# Designing a minibinder for a GyrI-like protein

The target is a GyrI-like domain-containing protein from Actinomycetota.

Target sequence: MSAMLEAEVKRTEPMTVAYIVMSGSYDQIPQAMGRLYGWLGGKGLRPEGMPHGVYLTDPAEGPIEQARWEVWAPVTDEAAEMPADAAGLGVKRVPAMLVAAAMHKGPYESIGATYEGLMRWVTEHGYHVSGPPEEVYFSDPSLVPPEEYLTEVLVPVAT

Starting binder: MKTLEEKYEEAYEVFEELFDEFLEENGIEPTPEGLRKLNRKGNPSPAIRFLVAFFFELMRILEED

In silico complex, binder last:
């Protein structure tokens, strides 16, 4: 068998995120962004890292209208924690976590193969999934073609 | 030198331009009726591309002297 995935287990850095809780179609991502970053501006906060997509439900396990997901904007650790409000906006501490991580190179549409490879790698290395997957988007679409996009997939794991 | 508030106002203008492009790419009219279509199942890639494109434009604006 050819194992071409470059995966690793690592411990993430703790961080503070401003976030928005969403449900339903991912076509709402622009609206989620507008609400989140507008809310950051009203609070005088700056983003301090790449945006994260966090997928709380498996899209294969239900209608898209029941999908639950979040967008995270890393912010200063000096920001006060706030439980999500009625619009789903809040600030939370994210602790260091043990994750299996792999870099996806290519269009977002092809990310499923990276997930499949990573899940196989996790099982083969004696781990099991312990939380929702996370995607971190590194590539500026105005500067690189889609076949060169870099997206990190992070899956919390335990032994 | 721009204040943080002025930078966010500039970013909102960029957001509007990118959002108009996103709507056009997806065949969505910028009306309440058209915008309801954003809540239906679809290919997430244009929306993810919008998220990332806007983030980089915002960071460029915020990093201006």
């Amino acid at each position: 068998m050819s194992a071409m995935l470059e995966a690793e287990v690592k411990r993430t850095e703790p961080m503070t995120v401003a976030y928005i809780v969403m449900s339903g179609s991912y076509d709402q991502i622009p609206q989620a962004m507008g609400r989140l970053y507008g809310w950051l501006g009203g609070k005088g906060l700056r983003p301090e890292g790449m945006p994260h997509g966090v997928y709380l439900t498996d899209p294969a396990e239900g209608p898209i209208e029941q999908a639950r997901w979040e967008v995270w904007a890393p912010v200063t650790d000096e920001a006060a924690e706030m439980p999500a409000d009625a619009a789903g906006l809040g600030v939370k501490r994210v602790p260091a976590m043990l994750v299996a991580a792999a870099m996806h190179k290519g269009p977002y549409e092809s990310i499923g193969a990276t997930y499949e490879g990573l899940m196989r790698w996790v099982t083969e290395h004696g781990y099991h999934v312990s939380g929702p997957p996370e995607e971190v988007y590194f590539s500026d679409p105005s500067l690189v073609p889609p076949e060169e996009y870099l997206t990190e997939v992070l899956v919390p794991v335990a032994t | 030198m721009k204040t943080l508030e002025e930078k966010y106002e500039e970013a909102y203008e960029v957001f509007e331009e990118l959002f108009d492009e996103f709507l056009e790419e997806n065949g969505i009219e910028p009306t309440p009726e058209g915008l309801r279509k954003l809540n239906r199942k679809g290919n997430p890639s244009p929306a993810i591309r919008f998220l990332v494109a806007f983030f980089f434009e915002l960071m460029r604006i915020l990093e201006e002297d």

All structures and binding changes here come from a prediction model's assessment of each interface, not from measurement.

## Helix 3 and the target's nonpolar surface

The first mutant carries L51A and F54G, both in the binder's helix 3, and is predicted to diminish binding. L51 lies against target I29, M33, P51 and Y137, whereas alanine reaches only I29, P30 and M33. Glycine gives up F54's contacts with target M33 and Y37. Lost nonpolar packing is a likely cause, though glycine may also loosen the helix. The starting design remains the baseline, the design to beat.

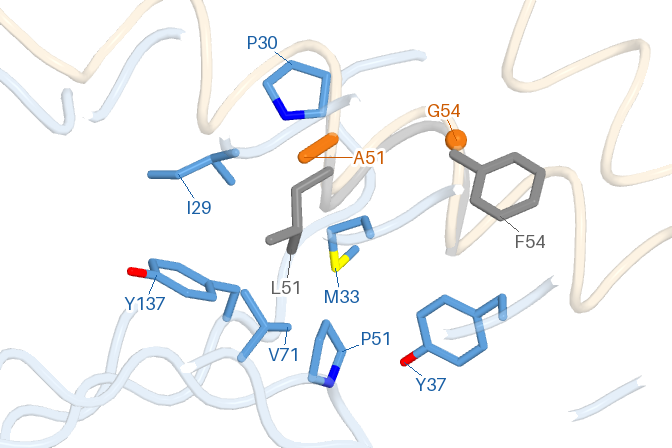
L51A and F54G near target M33, Y37, P51 and Y137, with old side chains in gray, new ones in orange and target residues in blue. These views use one predicted model apiece and draw its polar contacts as dashes; the discussion ignores those that don't recur across predictions.

Pairing L38F, in a binder loop, with I48E in helix 3 makes binding far less likely, by the model. In the baseline, L38 touches target D27, and I48 rests against target Y108 and Y137. The mutant cannot be placed reliably. Burying a carboxylate among those rings would plausibly be costly, but the loop swap may contribute too.

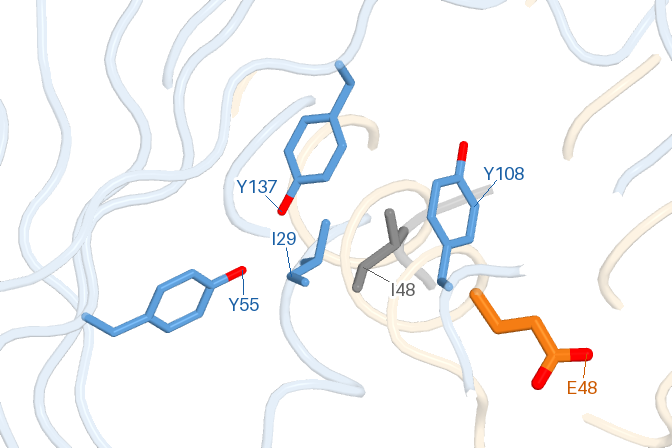
I48E overlaid on the baseline's pose, among target I29, Y55, Y108 and Y137.

Toward the end of helix 3, L58V and E63D together are predicted to boost binding. Valine keeps leucine's contact with target Y37 while letting go of P47. E63 only grazes target R46, but the shorter aspartate forms a salt bridge with it. That charge pair may explain the gain, although neither swap is tested alone. Both enter the baseline.

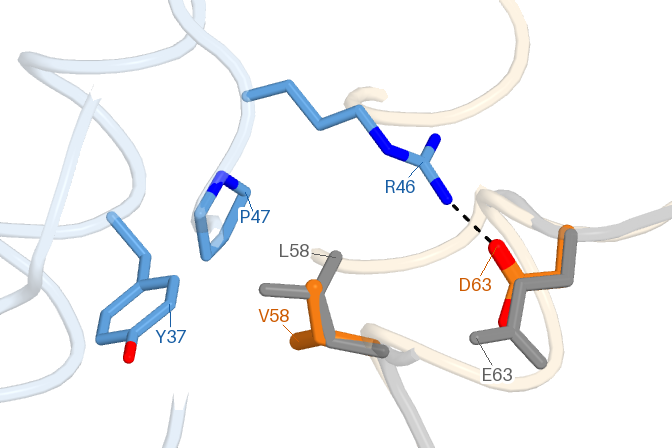
L58V and E63D beside target Y37, R46 and P47.

## Along the target helix from D27 to Y37

With F22M in helix 1 and K37F in helix 2, predicted binding diminishes sharply. Binder F22 normally leans on target P30, while K37 just brushes target D27. No dependable complex emerges for the mutant. Flexible methionine may be a poor substitute for a flat ring against proline, and phenylalanine removes a positive charge near an acidic residue.

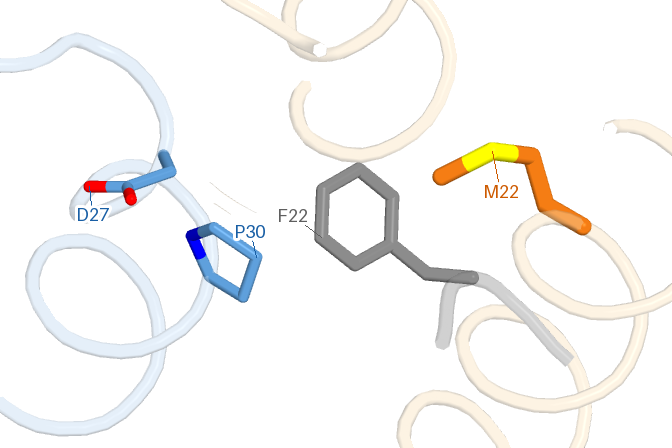
F22M near target D27 and P30.

The mutant with F54L and V58A is much less likely to bind, by the model. Both original side chains meet target Y37, and F54 also covers target M33. The new contacts are uncertain because the model settles on no clear arrangement. Both replacements are nonpolar but smaller, which suggests that this patch needs enough bulk as well as hydrophobicity.

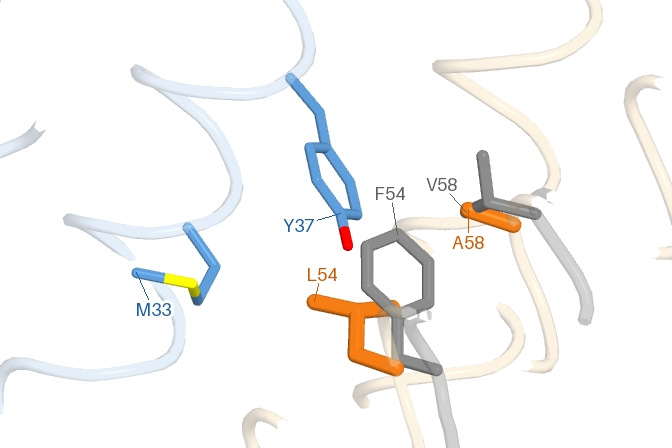
F54L and V58A opposite target M33 and Y37.

Next, F50M with V58N is predicted to diminish binding greatly. Binder F50 sits against target P30 and V58 against target Y37, but the mutant's placement is too doubtful to read. Asparagine brings a polar amide to a nonpolar contact and is a weak helix former. Either that or the loss of the F50 ring could be responsible.

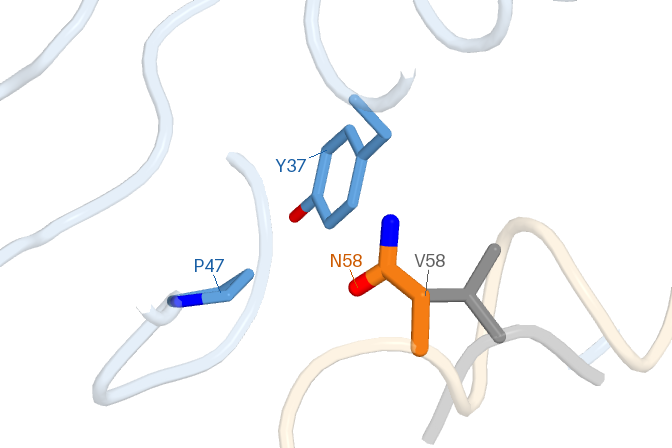
V58N beside target Y37 and P47.

## The binder loop and the start of helix 3

Combining S45Y and M59E, near opposite ends of helix 3, strongly diminishes predicted binding. Binder S45 hydrogen-bonds to both the backbone and side chain of target E109. Tyrosine still touches target Y108 and E109 but makes neither bond. Meanwhile, glutamate loses M59's contact with target P47. The lost bonds, the added bulk and the lost packing are all candidate causes.

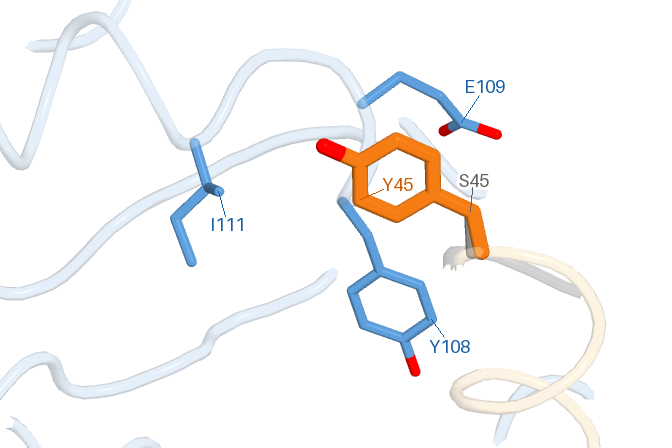
S45Y near target Y108, E109 and I111.

By the model, R40Y plus I48M leaves the design far less likely to bind. In the baseline, loop residue R40 hydrogen-bonds through its backbone to target S25, and I48 nestles against target Y108 and Y137. The mutant yields no trustworthy structure. Tyrosine could in principle keep a backbone bond and methionine remains nonpolar, so the old contacts offer no clear explanation.

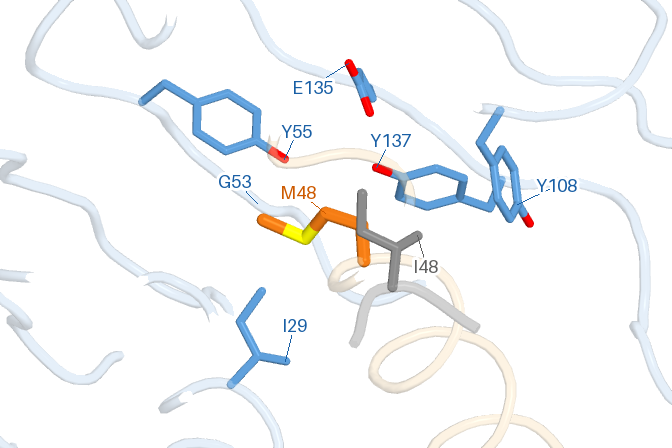
I48M among target I29, Y55, Y108, E135 and Y137.

The swaps R40E and F50Y are predicted to diminish binding severely. The model cannot position this mutant, leaving the fate of the contacts with target S25 and P30 unknown. Reversing the loop's charge near target D27 could cause repulsion, while tyrosine's added hydroxyl may fit poorly where F50 meets P30.

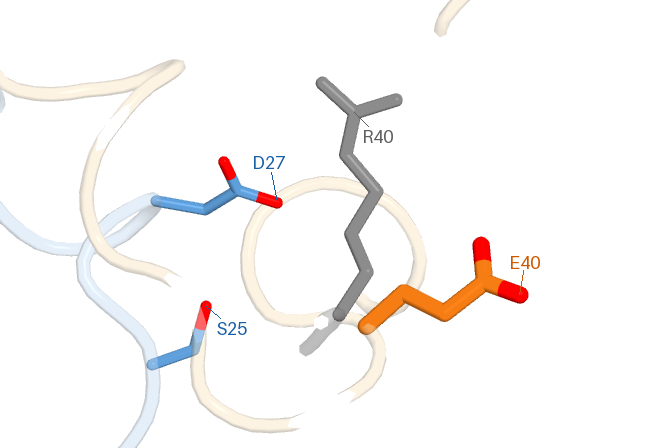
R40E overlaid on the baseline's pose, near target S25 and D27.

At the start of helix 3, P44R and S45A make binding more likely, by the model. Proline touches only target Y26. Arginine keeps that contact, reaches target Y55 and forms a salt bridge with E135, plausibly the source of the gain. Alanine stays against target Y108 and E109 without serine's hydrogen bonds, so those bonds are dispensable here. The earlier S45Y mutant may therefore suffer more from bulk or from M59E. P44R and S45A join the baseline.

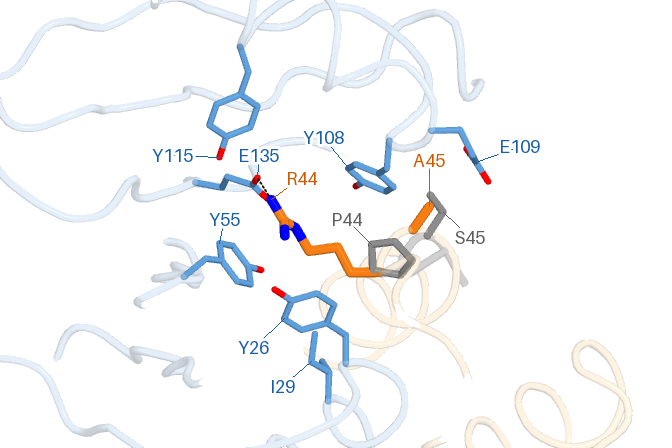
P44R and S45A with target Y26, Y55, Y108, E109 and E135.

## Where helices 1 and 3 meet the target

A single swap in helix 1, Y8Q, is predicted to boost binding. Tyrosine contacts target Y37, L40 and G41 and hydrogen-bonds to the backbone of L45, while glutamine has no lasting partner. These local losses do not explain the gain. Elsewhere, binder R40 gains a backbone hydrogen bond to target D27, and binder R44 a hydrogen bond to target Y26, so removing the ring may let the binder seat differently. Y8Q is carried forward.

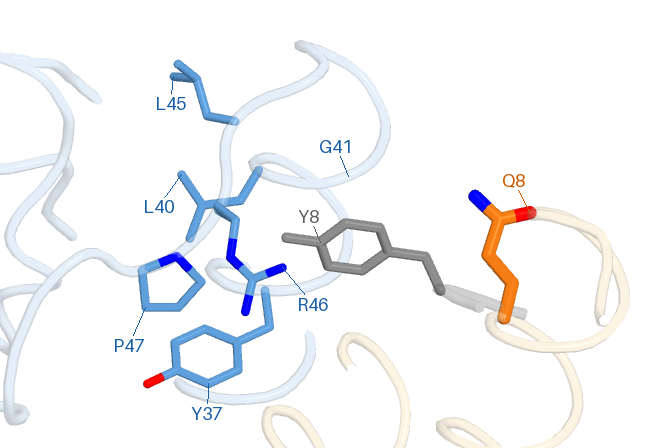
Y8Q near target Y37, L40, G41 and L45.

On its own, F54D makes the design far less likely to bind, by the model. The phenyl ring lies against target M33 and Y37, which aspartate hardly reaches. Here the effect belongs to one position, and a short, charged side chain appears unable to replace that nonpolar surface. This reading also fits the mutants containing F54G and F54L.

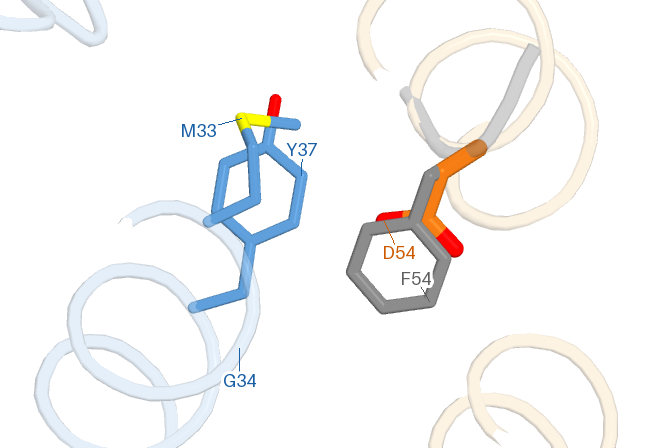
F54D opposite target M33, G34 and Y37.

When F54E is paired with M59F, predicted binding again diminishes steeply. In the baseline, F54 covers target M33 and Y37 and M59 touches target P47, but the mutant has no reliable docked arrangement. Glutamate probably shares aspartate's mismatch despite its extra length, so little can be concluded about phenylalanine at position 59.

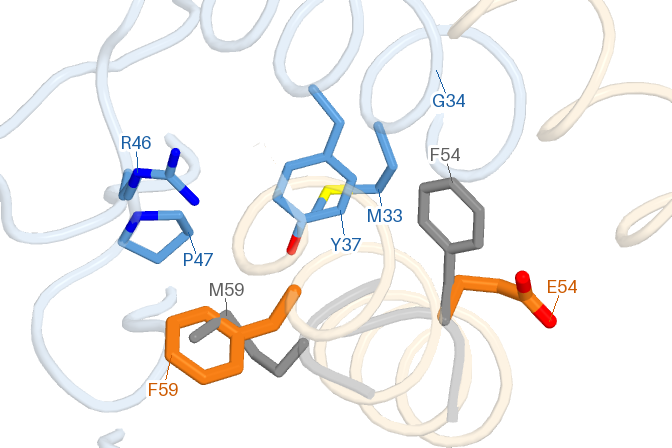
F54E and M59F with target M33, Y37, R46 and P47.

Introducing F19W in helix 1 and L51M in helix 3 leaves predicted binding about unchanged. Tryptophan keeps the contact with target P30 and adds Q31. Methionine meets the same target residues as leucine: I29, M33, P51, V71 and Y137. Both sites seem to accept another sizeable nonpolar side chain, but with no clear gain, neither swap is kept.

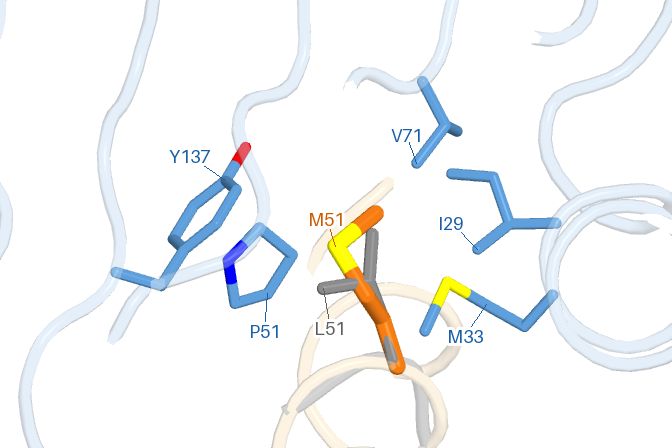
L51M among target I29, M33, P51, V71 and Y137.

The helix 1 mutant with F15H and F19A is less likely to bind, by the model. F15 rests on target P30 and G34. Histidine retains G34 and hydrogen-bonds to the P30 backbone, while alanine keeps only a trace of F19's contact with P30. The new polar bond apparently fails to repay the reduced nonpolar cover over this proline.

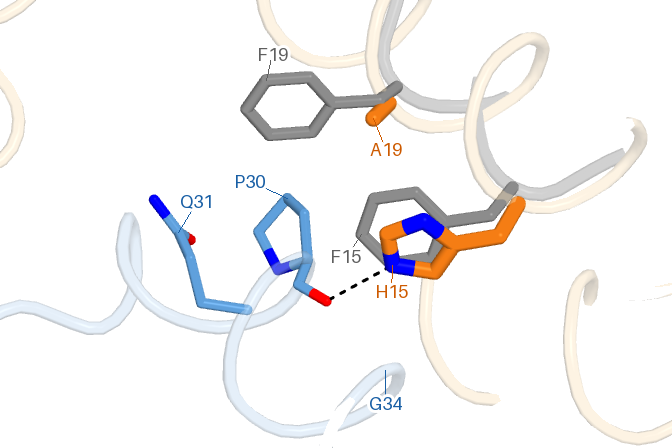
F15H and F19A beside target P30, Q31 and G34.

## The flanks of helix 3 and the target's loops

By itself, E57L is predicted to diminish binding greatly. Neither glutamate nor leucine makes a persistent target contact, so direct contacts do not explain the result. Farther away, binder R40 loses its packing, backbone hydrogen bond and salt bridge with target D27. E57 may help maintain the binder's own shape or charge balance, though this is conjecture.

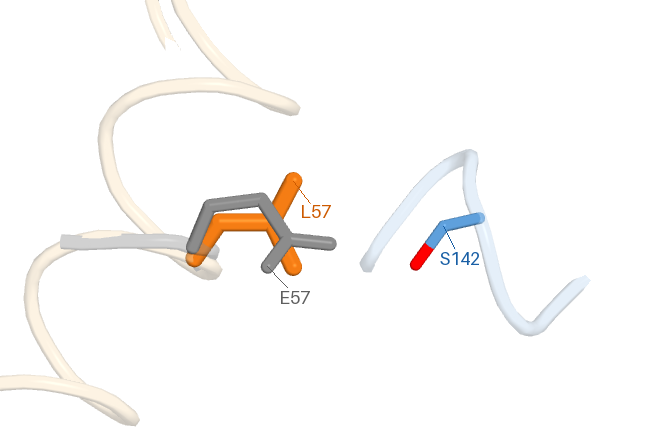
E57L with target S142.

Two charge-preserving swaps, R49K and D63E, make binding less likely, by the model. Binder R49 lies along target Y108 and forms a salt bridge with E109, whereas lysine loses the bridge and only skims target Y108, P141 and Y149. Restoring glutamate at position 63 removes the bridge to target R46. Side-chain geometry seems to matter alongside charge, consistent with the earlier mutant containing E63D.

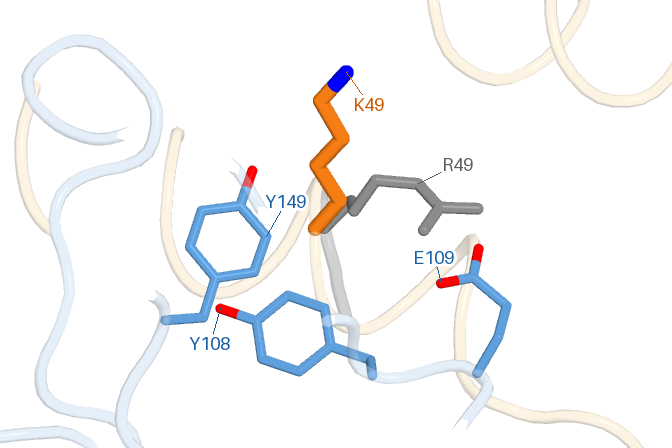
R49K near target Y108, E109 and Y149.

With F50T and F56D, the design is far less likely to bind, by the model. Binder F50 contacts target P30, and F56 spreads across target M50, F138, S139 and D140. The mutant's position is unresolved. Both swaps trade a large ring for a small polar group, and aspartate could also repel target D140.

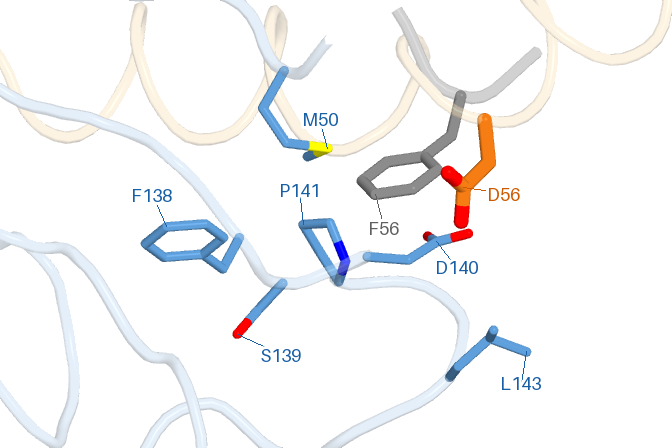
F56D among target M50, F138, S139 and D140.

## The interface as a whole

The best design overall carries Y8Q, P44R, S45A, L58V and E63D. By the model, it is far more likely to bind than the starting design, and its interface is predicted with confidence.

Final binder: MKTLEEKQEEAYEVFEELFDEFLEENGIEPTPEGLRKLNRKGNRAPAIRFLVAFFFEVMRILDED

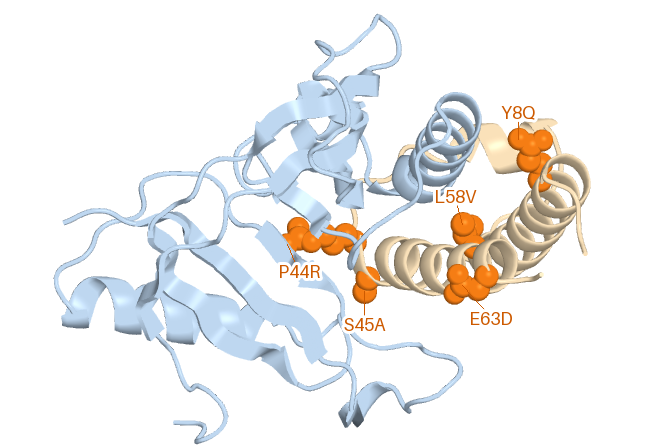
The whole final complex, with the target in pale blue, the binder in pale orange and side chains that differ from the start as orange spheres.

The predictions favor a broad nonpolar face on binder helix 3. The clearest case is F54, whose ring covers target M33 and Y37. Leucine or methionine suits binder position 51, against target I29, M33 and Y137. Paired swaps suggest, less directly, keeping binder I48, V58 and F56, along with aromatic rings at 15, 19, 22 and 50 around target P30.

Around that face, the model favors charges with suitable reach: binder R40 with target D27, R44 with target E135, R49 with target E109, and D63 with target R46. A small side chain suits binder position 45, and glutamine is preferred to tyrosine at 8.

The predictions argue against shrinking the central nonpolar side chains or putting acids in their place, above all at binder position 54. They also disfavor replacing binder E57 with leucine, even though that position has no steady contact with the target.